Interviewer: What is the target?

Designer: Bacterial phosphoheptose isomerase, possibly just one domain of it. The binder is a nanobody.

Interviewer: Here is the target sequence: MNYQIIKNWEKKIIYVDIDETICNTPSCRNYERAVPNMSNIDKINKLSVNNEIVYWTARGTGSGINWEKVTIEQFENWGVKCQSLKFNKPVYDIFIDDKNVESKLFFNDN

And the starting nanobody, numbered sequentially rather than by an antibody scheme: QVQLVESGGGLVQVGGSLRLSCVVSGSTSSFKLMGWYRQAPGKRREMVADIFANGITYYAGSVKGRFTISRDNAKKTSYLQMNNVKPEDTGVYYCRLGVLYPYWGQGTQVTVSS

This is the structural model for those sequences.
């Protein structure tokens, strides 16, 4: 996948993480204190014009706490566009996949 | 309960201008996204413009440079200024409120005539 051609993506289904991707979240899963990364949000929002953006989060997967209301309010306040928001992402340490883009490299190159 | 009422639709000549309004009533957060979508006959509803409470805007490529979205948070109203309209702008324009599980208005017809 060529990170430098992000603006040429059209008609893709793009899954995007939330924490440590479009925001920085303090330790201990304190999602209410997450600080938005406005540059990253803008880049994904621009993609959402011609692509389907699905935010998929592990928020609450381990604890069972429902973070949907907090997350939706944050999206409204931060100015996040999306077609859907999905929960129940598995908790993992490493993800090896042919359709994966490391977020810091992605946002630094675009 | 939340209600969205569009107004300002009608007939407009090619190259002309039209301003749509959407008034939000009912109990809702003043920080919600406001937006406009449209649907031409036989086509799917498509995004036209979005404006967030912080003032950031996004436009469909087909309307960028011609349409301007704005909002008045005190009046709970969004506006779509349509300039230099084209025949392909004909359709029903729907007001949208919220990022997820959005509220929709009933729509207002815009017809661009030559």
């Amino acid at each position: 996948m060529n990170y430098q051609i992000i603006k040429n993506w059209e008609k893709k289904i793009i899954y995007v993480d939330i924490d440590e991707t479009i925001c920085n979240t303090p330790s201990c899963r304190n999602y209410e204190r997450a600080v938005p990364n406005m540059s990253n949000i803008d880049k994904i929002n621009k993609l959402s014009v011609n692509n389907e953006i699905v935010y998929w989060t592990a928020r609450g997967t381990g604890s069972g706490i429902n973070w949907e209301k907090v997350t939706i309010e944050q999206f409204e306040n931060w100015g996040v566009k999306c077609q859907s928001l999905k929960f129940n992402k598995p908790v993992y340490d490493i993800f090896i996949d042919d359709k994966n883009v490391e977020s810091k490299l992605f946002f630094n190159d675009n | 309960q939340v209600q969205l009422v569009e107004s300002g639709g009608g007939l407009v000549q090619v190259g002309g201008s039209l301003r749509l309004s959407c008034v939000v009533s009912g109990s809702t957060s003043s920080f919600k996204l406001m937006g406009w979508y449209r649907q031409a006959p036989g086509k799917r509803r498509e995004m036209v413009a979005d404006i967030f409470a912080n003032g950031i805007t996004y436009y469909a490529g087909s309307v960028k440079g011609r349409f301007t979205i704005s909002r008045d948070n005190a009046k709970k109203t969004s506006y779509l200024q349509m300039n230099n309209v084209k025949p392909e702008d004909t359709g029903v324009y729907y007001c949208r409120l919220g990022v997820l599980y959005p509220y929709w208005g009933q729509g207002t017809q815009v017809t661009v005539s030559s």

Where is the site?

Designer: It spans the target's loop from Gly79 to Gln83, the strand residues Ser84 and Leu85, and helical positions including Asp42, Asn45, Ile72 and Glu76. Every structure and outcome here is a model's prediction, not an experimental finding.

Interviewer: Each variant builds on the best design so far, the working design. What about Leu33Ile, in the nanobody's CDR1?

Designer: Leu33 hydrogen-bonds through its backbone to the target's Glu76. Predicted affinity is lower, and the complex cannot be modelled reliably. Isoleucine keeps that backbone, so the contacts leave this unexplained.

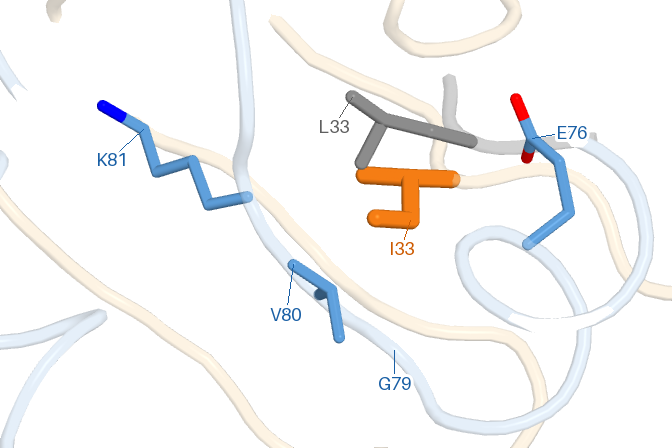
Leu33Ile near the target's Glu76 and Lys81, with the old side chain gray, the new one orange and target residues blue. Dashes in these pictures mark polar contacts in a single prediction; a bond that most other predictions lack is treated as absent in the text.

Interviewer: And Tyr101Leu, in CDR3?

Designer: Tyr101 hydrogen-bonds to the target's Glu68 and rests against Ile72. The variant is a poorer predicted binder, with an uncertain placement. Leucine lacks both the hydroxyl and the flat ring, and either could matter.

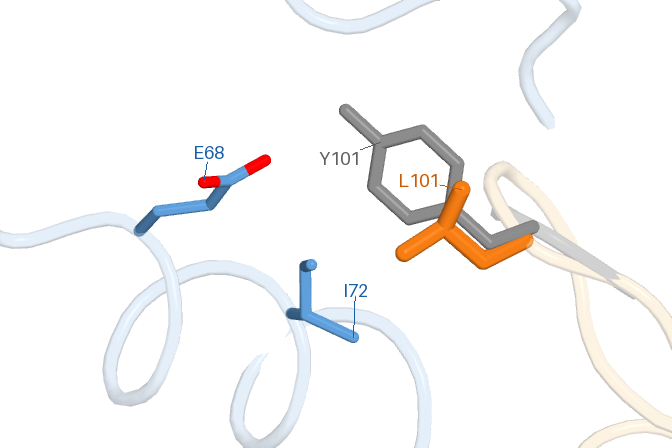
Tyr101Leu overlaid on the earlier pose, with the target's Glu68 and Ile72.

Interviewer: What about its neighbor, with Leu100Asn?

Designer: Leu100 lies against the target's Ile72, Cys82, Ser84 and Leu85. The mutation is expected to reduce affinity, and no dependable pose emerges. A polar amide probably suits this largely nonpolar patch poorly.

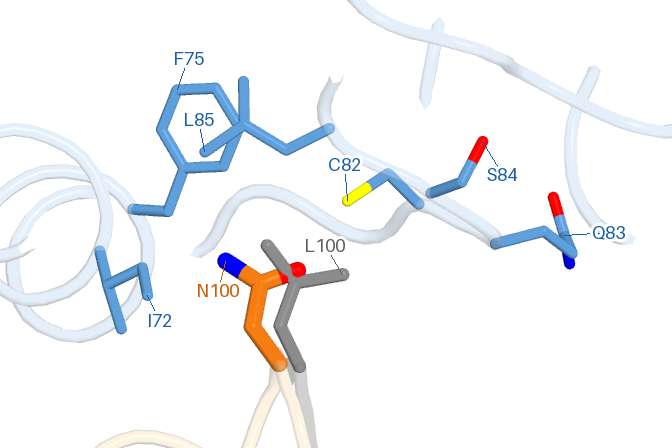
Leu100Asn overlaid on the earlier pose, near the target's Ile72, Cys82 and Leu85.

Interviewer: How does Phe52Tyr fare, in CDR2?

Designer: Phe52 covers the target's Gly79, Val80 and Lys81. Predicted binding is weaker, and the docking is unresolved. There may be no room for an added hydroxyl against that loop.

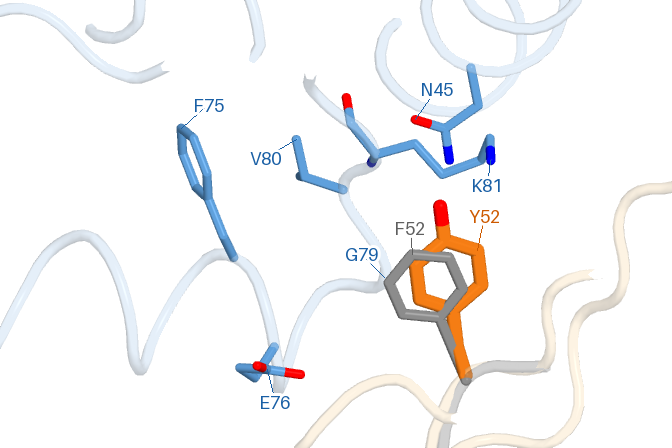
Phe52Tyr overlaid on the earlier pose, beside the target's Gly79, Val80 and Lys81.

Interviewer: And Tyr58Gly, also in CDR2?

Designer: Tyr58 hydrogen-bonds to the target's Asp42 and Asn45 and leans on Asn45 and Lys81. The calculation disfavors glycine and finds no convincing pose, presumably because the side chain making those contacts is gone.

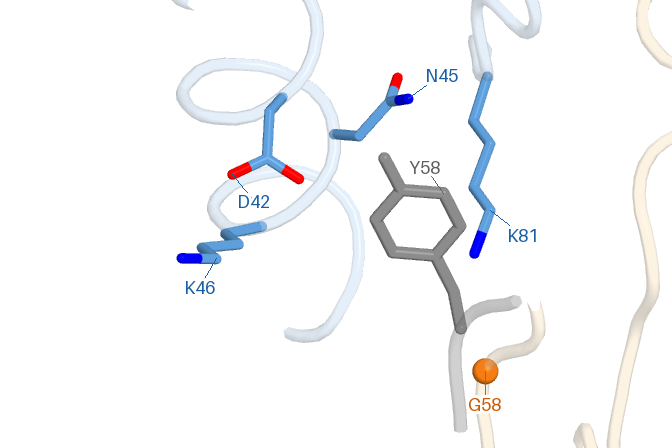
Tyr58Gly with the target's Asp42, Asn45 and Lys81.

Interviewer: What does Leu100Phe do?

Designer: It replaces the leucine on the target's patch from Ile72 to Leu85. Predicted affinity is lower, with no trustworthy arrangement. Phenylalanine is nonpolar too, which suggests that size and shape also count.

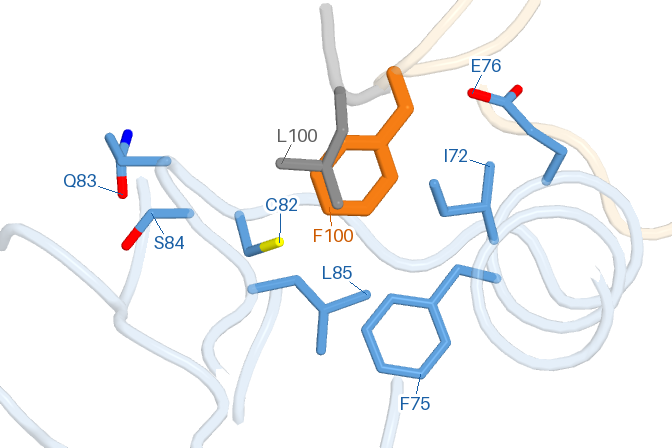
Leu100Phe near the target's Ile72, Phe75 and Leu85.

Interviewer: How about Tyr58Gln?

Designer: This removes the tyrosine bonded to the target's Asp42 and Asn45. Predicted binding is weaker, and the pose is doubtful. Glutamine can form hydrogen bonds, but may lack the ring's reach and packing surface.

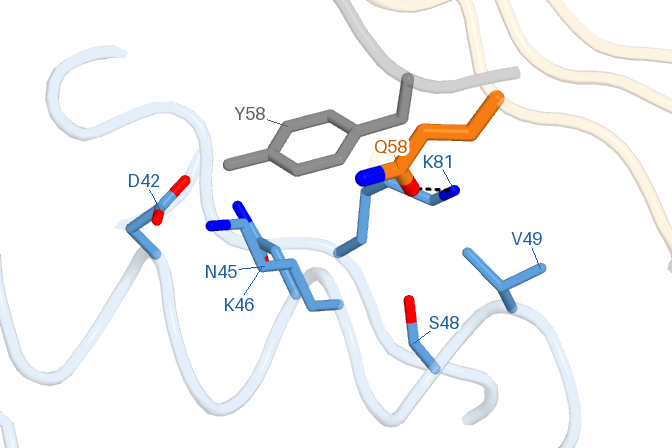
Tyr58Gln with the target's Asp42, Asn45 and Lys81.

Interviewer: And Leu33Asp?

Designer: The leucine's contact is its backbone bond to the target's Glu76. The variant is a poorer predicted binder and cannot be placed with confidence. A carboxylate near that glutamate could be repelled.

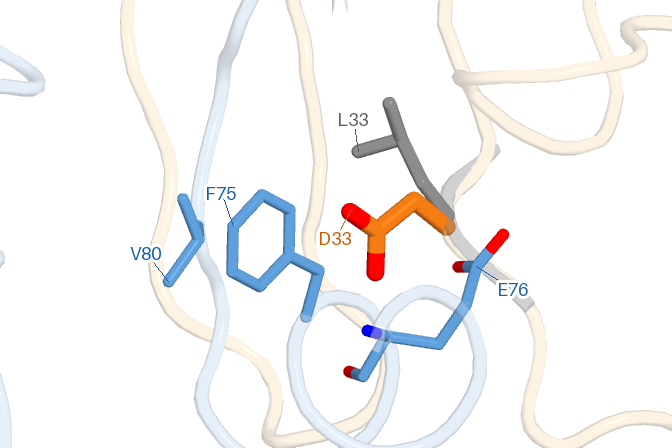
Leu33Asp overlaid on the earlier pose, near the target's Phe75, Glu76 and Val80.

Interviewer: What happens with Val99Asn, in CDR3?

Designer: Val99 touches the target's Glu76 and makes a backbone hydrogen bond to it. Predicted affinity is higher, so this becomes the working design. Asn99 keeps the backbone bond, adds hydrogen bonds to the backbone of Val80 and Cys82, and sits against Lys81 and Cys82. Its amide likely satisfies loop backbone groups that valine cannot. Elsewhere, the nanobody's Tyr37 and Leu100 gain contact with the target's Gln83, while its Lys32 loses a salt bridge to Glu76.

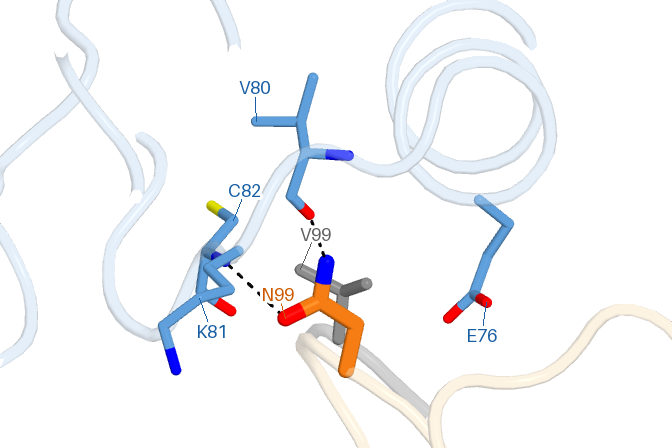
Val99Asn with the target's Glu76, Val80, Lys81 and Cys82.

Interviewer: What about Lys32Arg, in CDR1?

Designer: Lys32 now only grazes the target's Glu76. Arginine is disfavored by the calculation, and no clear pose results. The charge is unchanged, and the contacts offer no explanation.

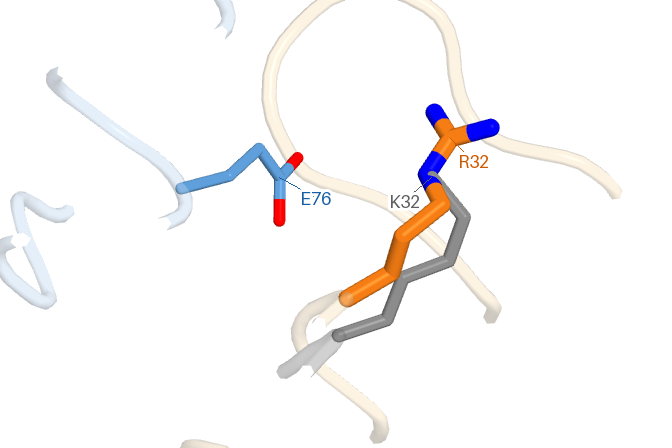
Lys32Arg beside the target's Glu76.

Interviewer: And Leu100Tyr?

Designer: Leu100 currently meets the target's Ile72, Cys82, Gln83 and Leu85. Predicted binding is much weaker, without a reliable pose. As with phenylalanine, a rigid ring may be too bulky here.

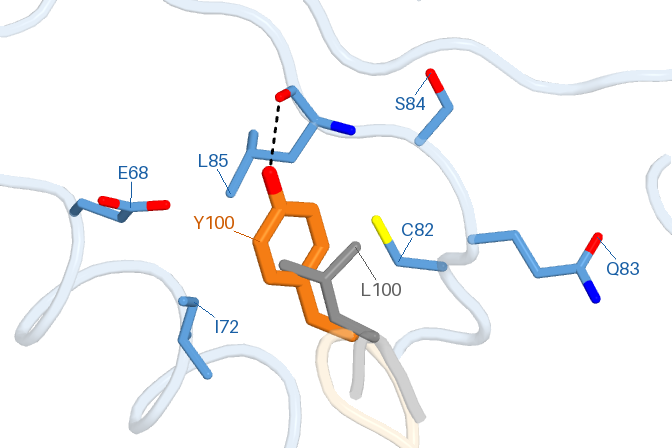
Leu100Tyr near the target's Ile72, Cys82, Gln83 and Leu85.

Interviewer: How does Phe52Leu compare?

Designer: Phe52 still lies across the target's Gly79, Val80 and Lys81. The mutation is expected to enhance affinity greatly and joins Val99Asn in the working design. Leu52 touches only Gly79, but the nanobody's Leu33 now reaches Lys81, and Lys32 regains its salt bridge to Glu76. The Tyr37 bond to Gln83 disappears, as does the packing of Asn99 on Cys82 and Leu100 on Ile72. A smaller side chain may let CDR1 settle closer, which would also fit the result with the larger tyrosine.

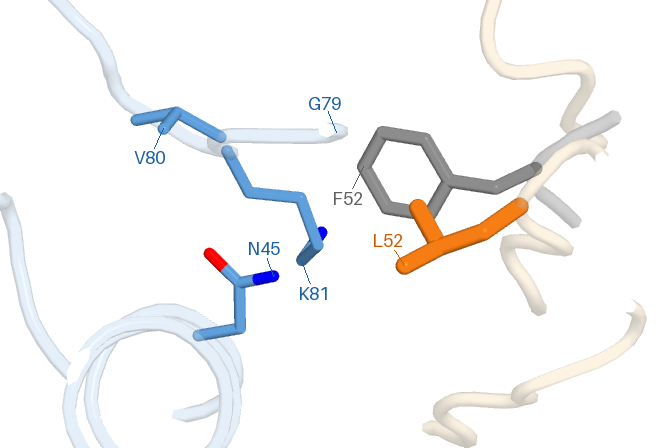
Phe52Leu with the target's Gly79, Val80 and Lys81.

Interviewer: What about Gly98Tyr, in CDR3?

Designer: Gly98 just brushes the target's Glu76. Predicted affinity is far lower, and the binding mode is undetermined. A ring might crowd the interface, or CDR3 may need glycine's flexibility.

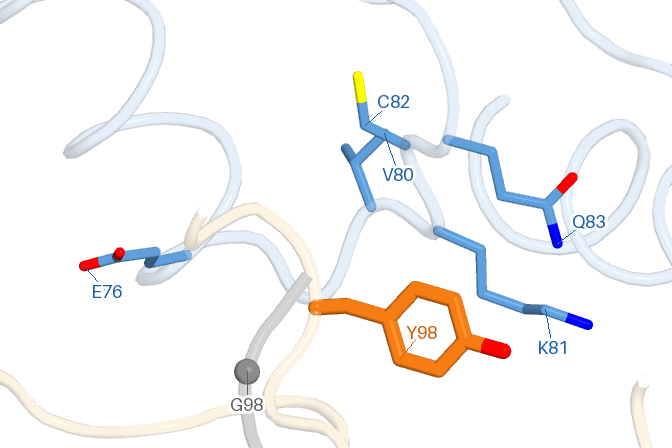
Gly98Tyr near the target's Glu76, Lys81 and Cys82.

Interviewer: And Tyr58Lys?

Designer: Tyr58 bonds to the target's Asp42 and Asn45 and lies along Asn45, Lys46 and Lys81. The variant is a poorer predicted binder. Lys58 forms a salt bridge with Asp42, but the pose shifts. The nanobody's Tyr37 picks up Val49 and Lys81, and its Arg44 pairs with Glu10, while Met47 leaves Val49 and Leu100 leaves Cys82 and Ser84. The new charge pairs apparently cannot replace the tyrosine's combined bonding and packing.

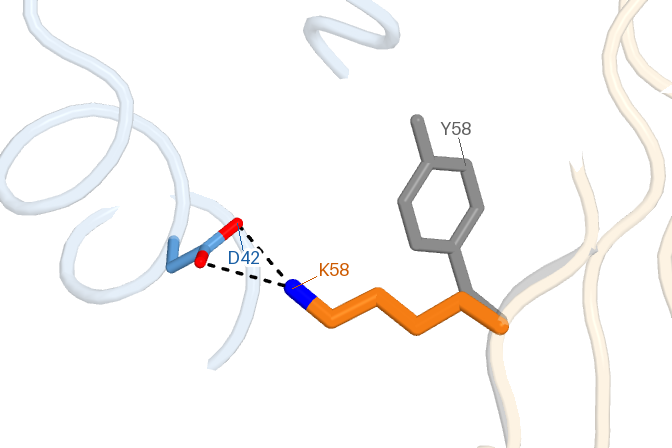
Tyr58Lys beside the target's Asp42, with the old binder overlaid on the new pose.

Interviewer: What does Leu100Ala do?

Designer: Here Leu100 rests on the target's Cys82, Ser84 and Leu85. The mutation is expected to reduce affinity. Ala100 makes only glancing contact with Cys82, Gln83 and Leu85. Although the nanobody's Arg96 gains a hydrogen bond to the Cys82 backbone, and Tyr101 regains its bond to Glu68, a methyl group probably leaves the patch underfilled.

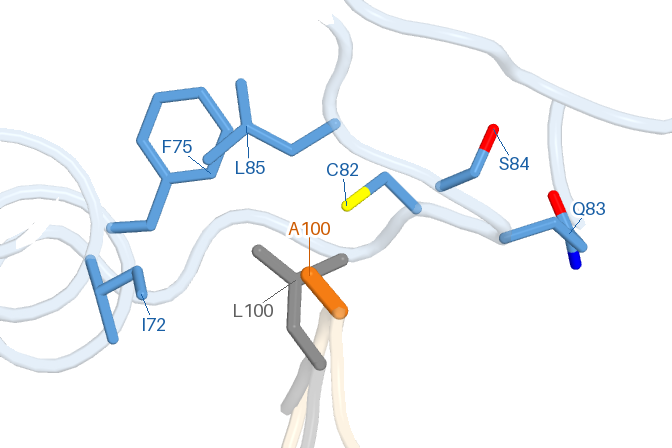
Leu100Ala near the target's Cys82, Gln83 and Leu85.

Interviewer: And Leu33Ile, on the current working design?

Designer: Leu33 now lies against the target's Lys81. Predicted binding is stronger, and the mutation is carried forward. Ile33 keeps that contact and adds Gly79. The same mutation was disfavored in the starting design, so context matters. Perhaps replacing Phe52 leaves room for isoleucine's branch, though Val99Asn is also present and could contribute.

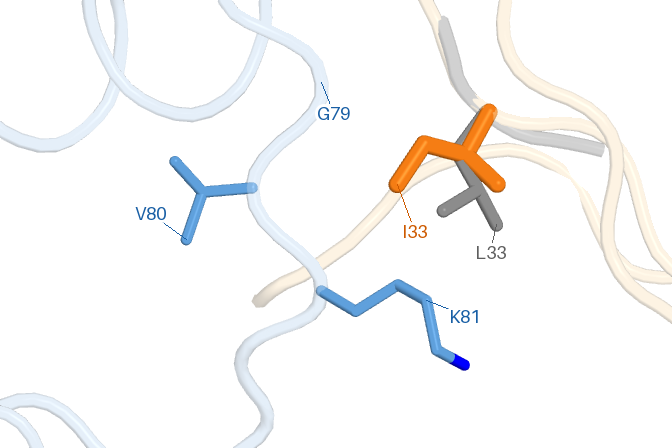
Leu33Ile with the target's Gly79, Val80 and Lys81.

Interviewer: How about Ile33Gln?

Designer: Ile33 sits against the target's Gly79 and Lys81. The calculation strongly disfavors the change. Gln33 only skims Val80 and Lys81, suggesting that a flexible polar side chain cannot reproduce the compact nonpolar fit.

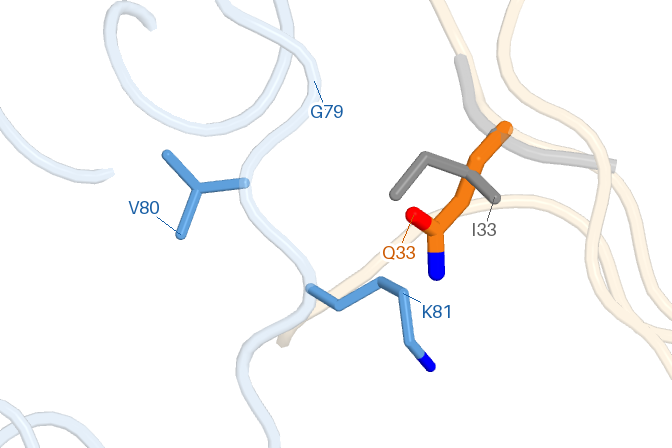
Ile33Gln with the target's Gly79, Val80 and Lys81.

Interviewer: And Leu100Lys?

Designer: Leu100 still covers the target's Cys82, Ser84 and Leu85. Predicted affinity is much lower, and no credible pose appears. Burying a charge on this patch is likely costly.

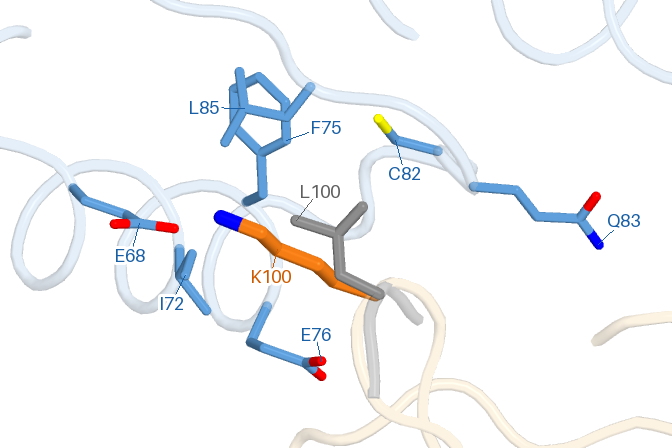
Leu100Lys overlaid on the earlier pose, near the target's Ile72, Cys82 and Leu85.

Interviewer: Which design is best overall?

Designer: The one with Leu33Ile+Phe52Leu+Val99Asn. It is a far better predicted binder than the start, with moderate confidence in its modelled interface. Its sequence is: QVQLVESGGGLVQVGGSLRLSCVVSGSTSSFKIMGWYRQAPGKRREMVADILANGITYYAGSVKGRFTISRDNAKKTSYLQMNNVKPEDTGVYYCRLGNLYPYWGQGTQVTVSS

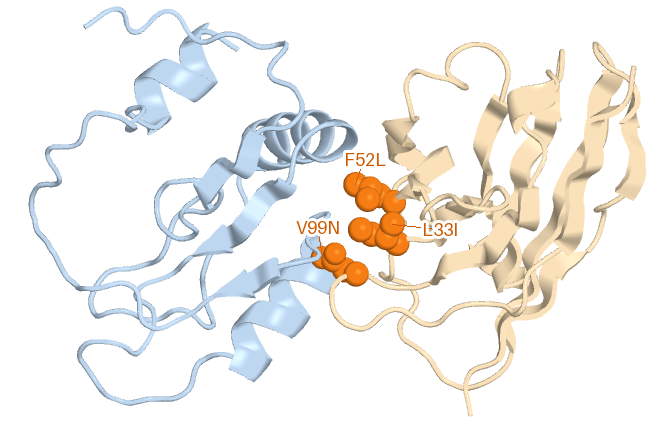
The final complex, with the target pale blue, the nanobody pale orange and the side chains that differ from the start as orange spheres.

Interviewer: So what does this target want from a binder?

Designer: The predictions favor a close fit around the target's loop from Gly79 to Cys82. On the nanobody, that means asparagine at 99 to hydrogen-bond with the loop's backbone, leucine at 52 against Gly79 and, with those in place, isoleucine at 33 against Gly79 and Lys81.

They also favor keeping Leu100 on the target's Cys82, Ser84 and Leu85, Tyr58 bonded to Asp42 and Asn45, and Tyr101 on Ile72. The nanobody's Lys32 and Asp50 supply salt bridges to Glu76 and Lys81, though Asp50 is untested.

The calculations argue against aromatic rings at binder positions 52, 98 and 100, polar or charged side chains at 33 and 100, and shrinking Leu100. Arginine at 32, leucine at 101, and glycine, glutamine or lysine at 58 are disfavored as well.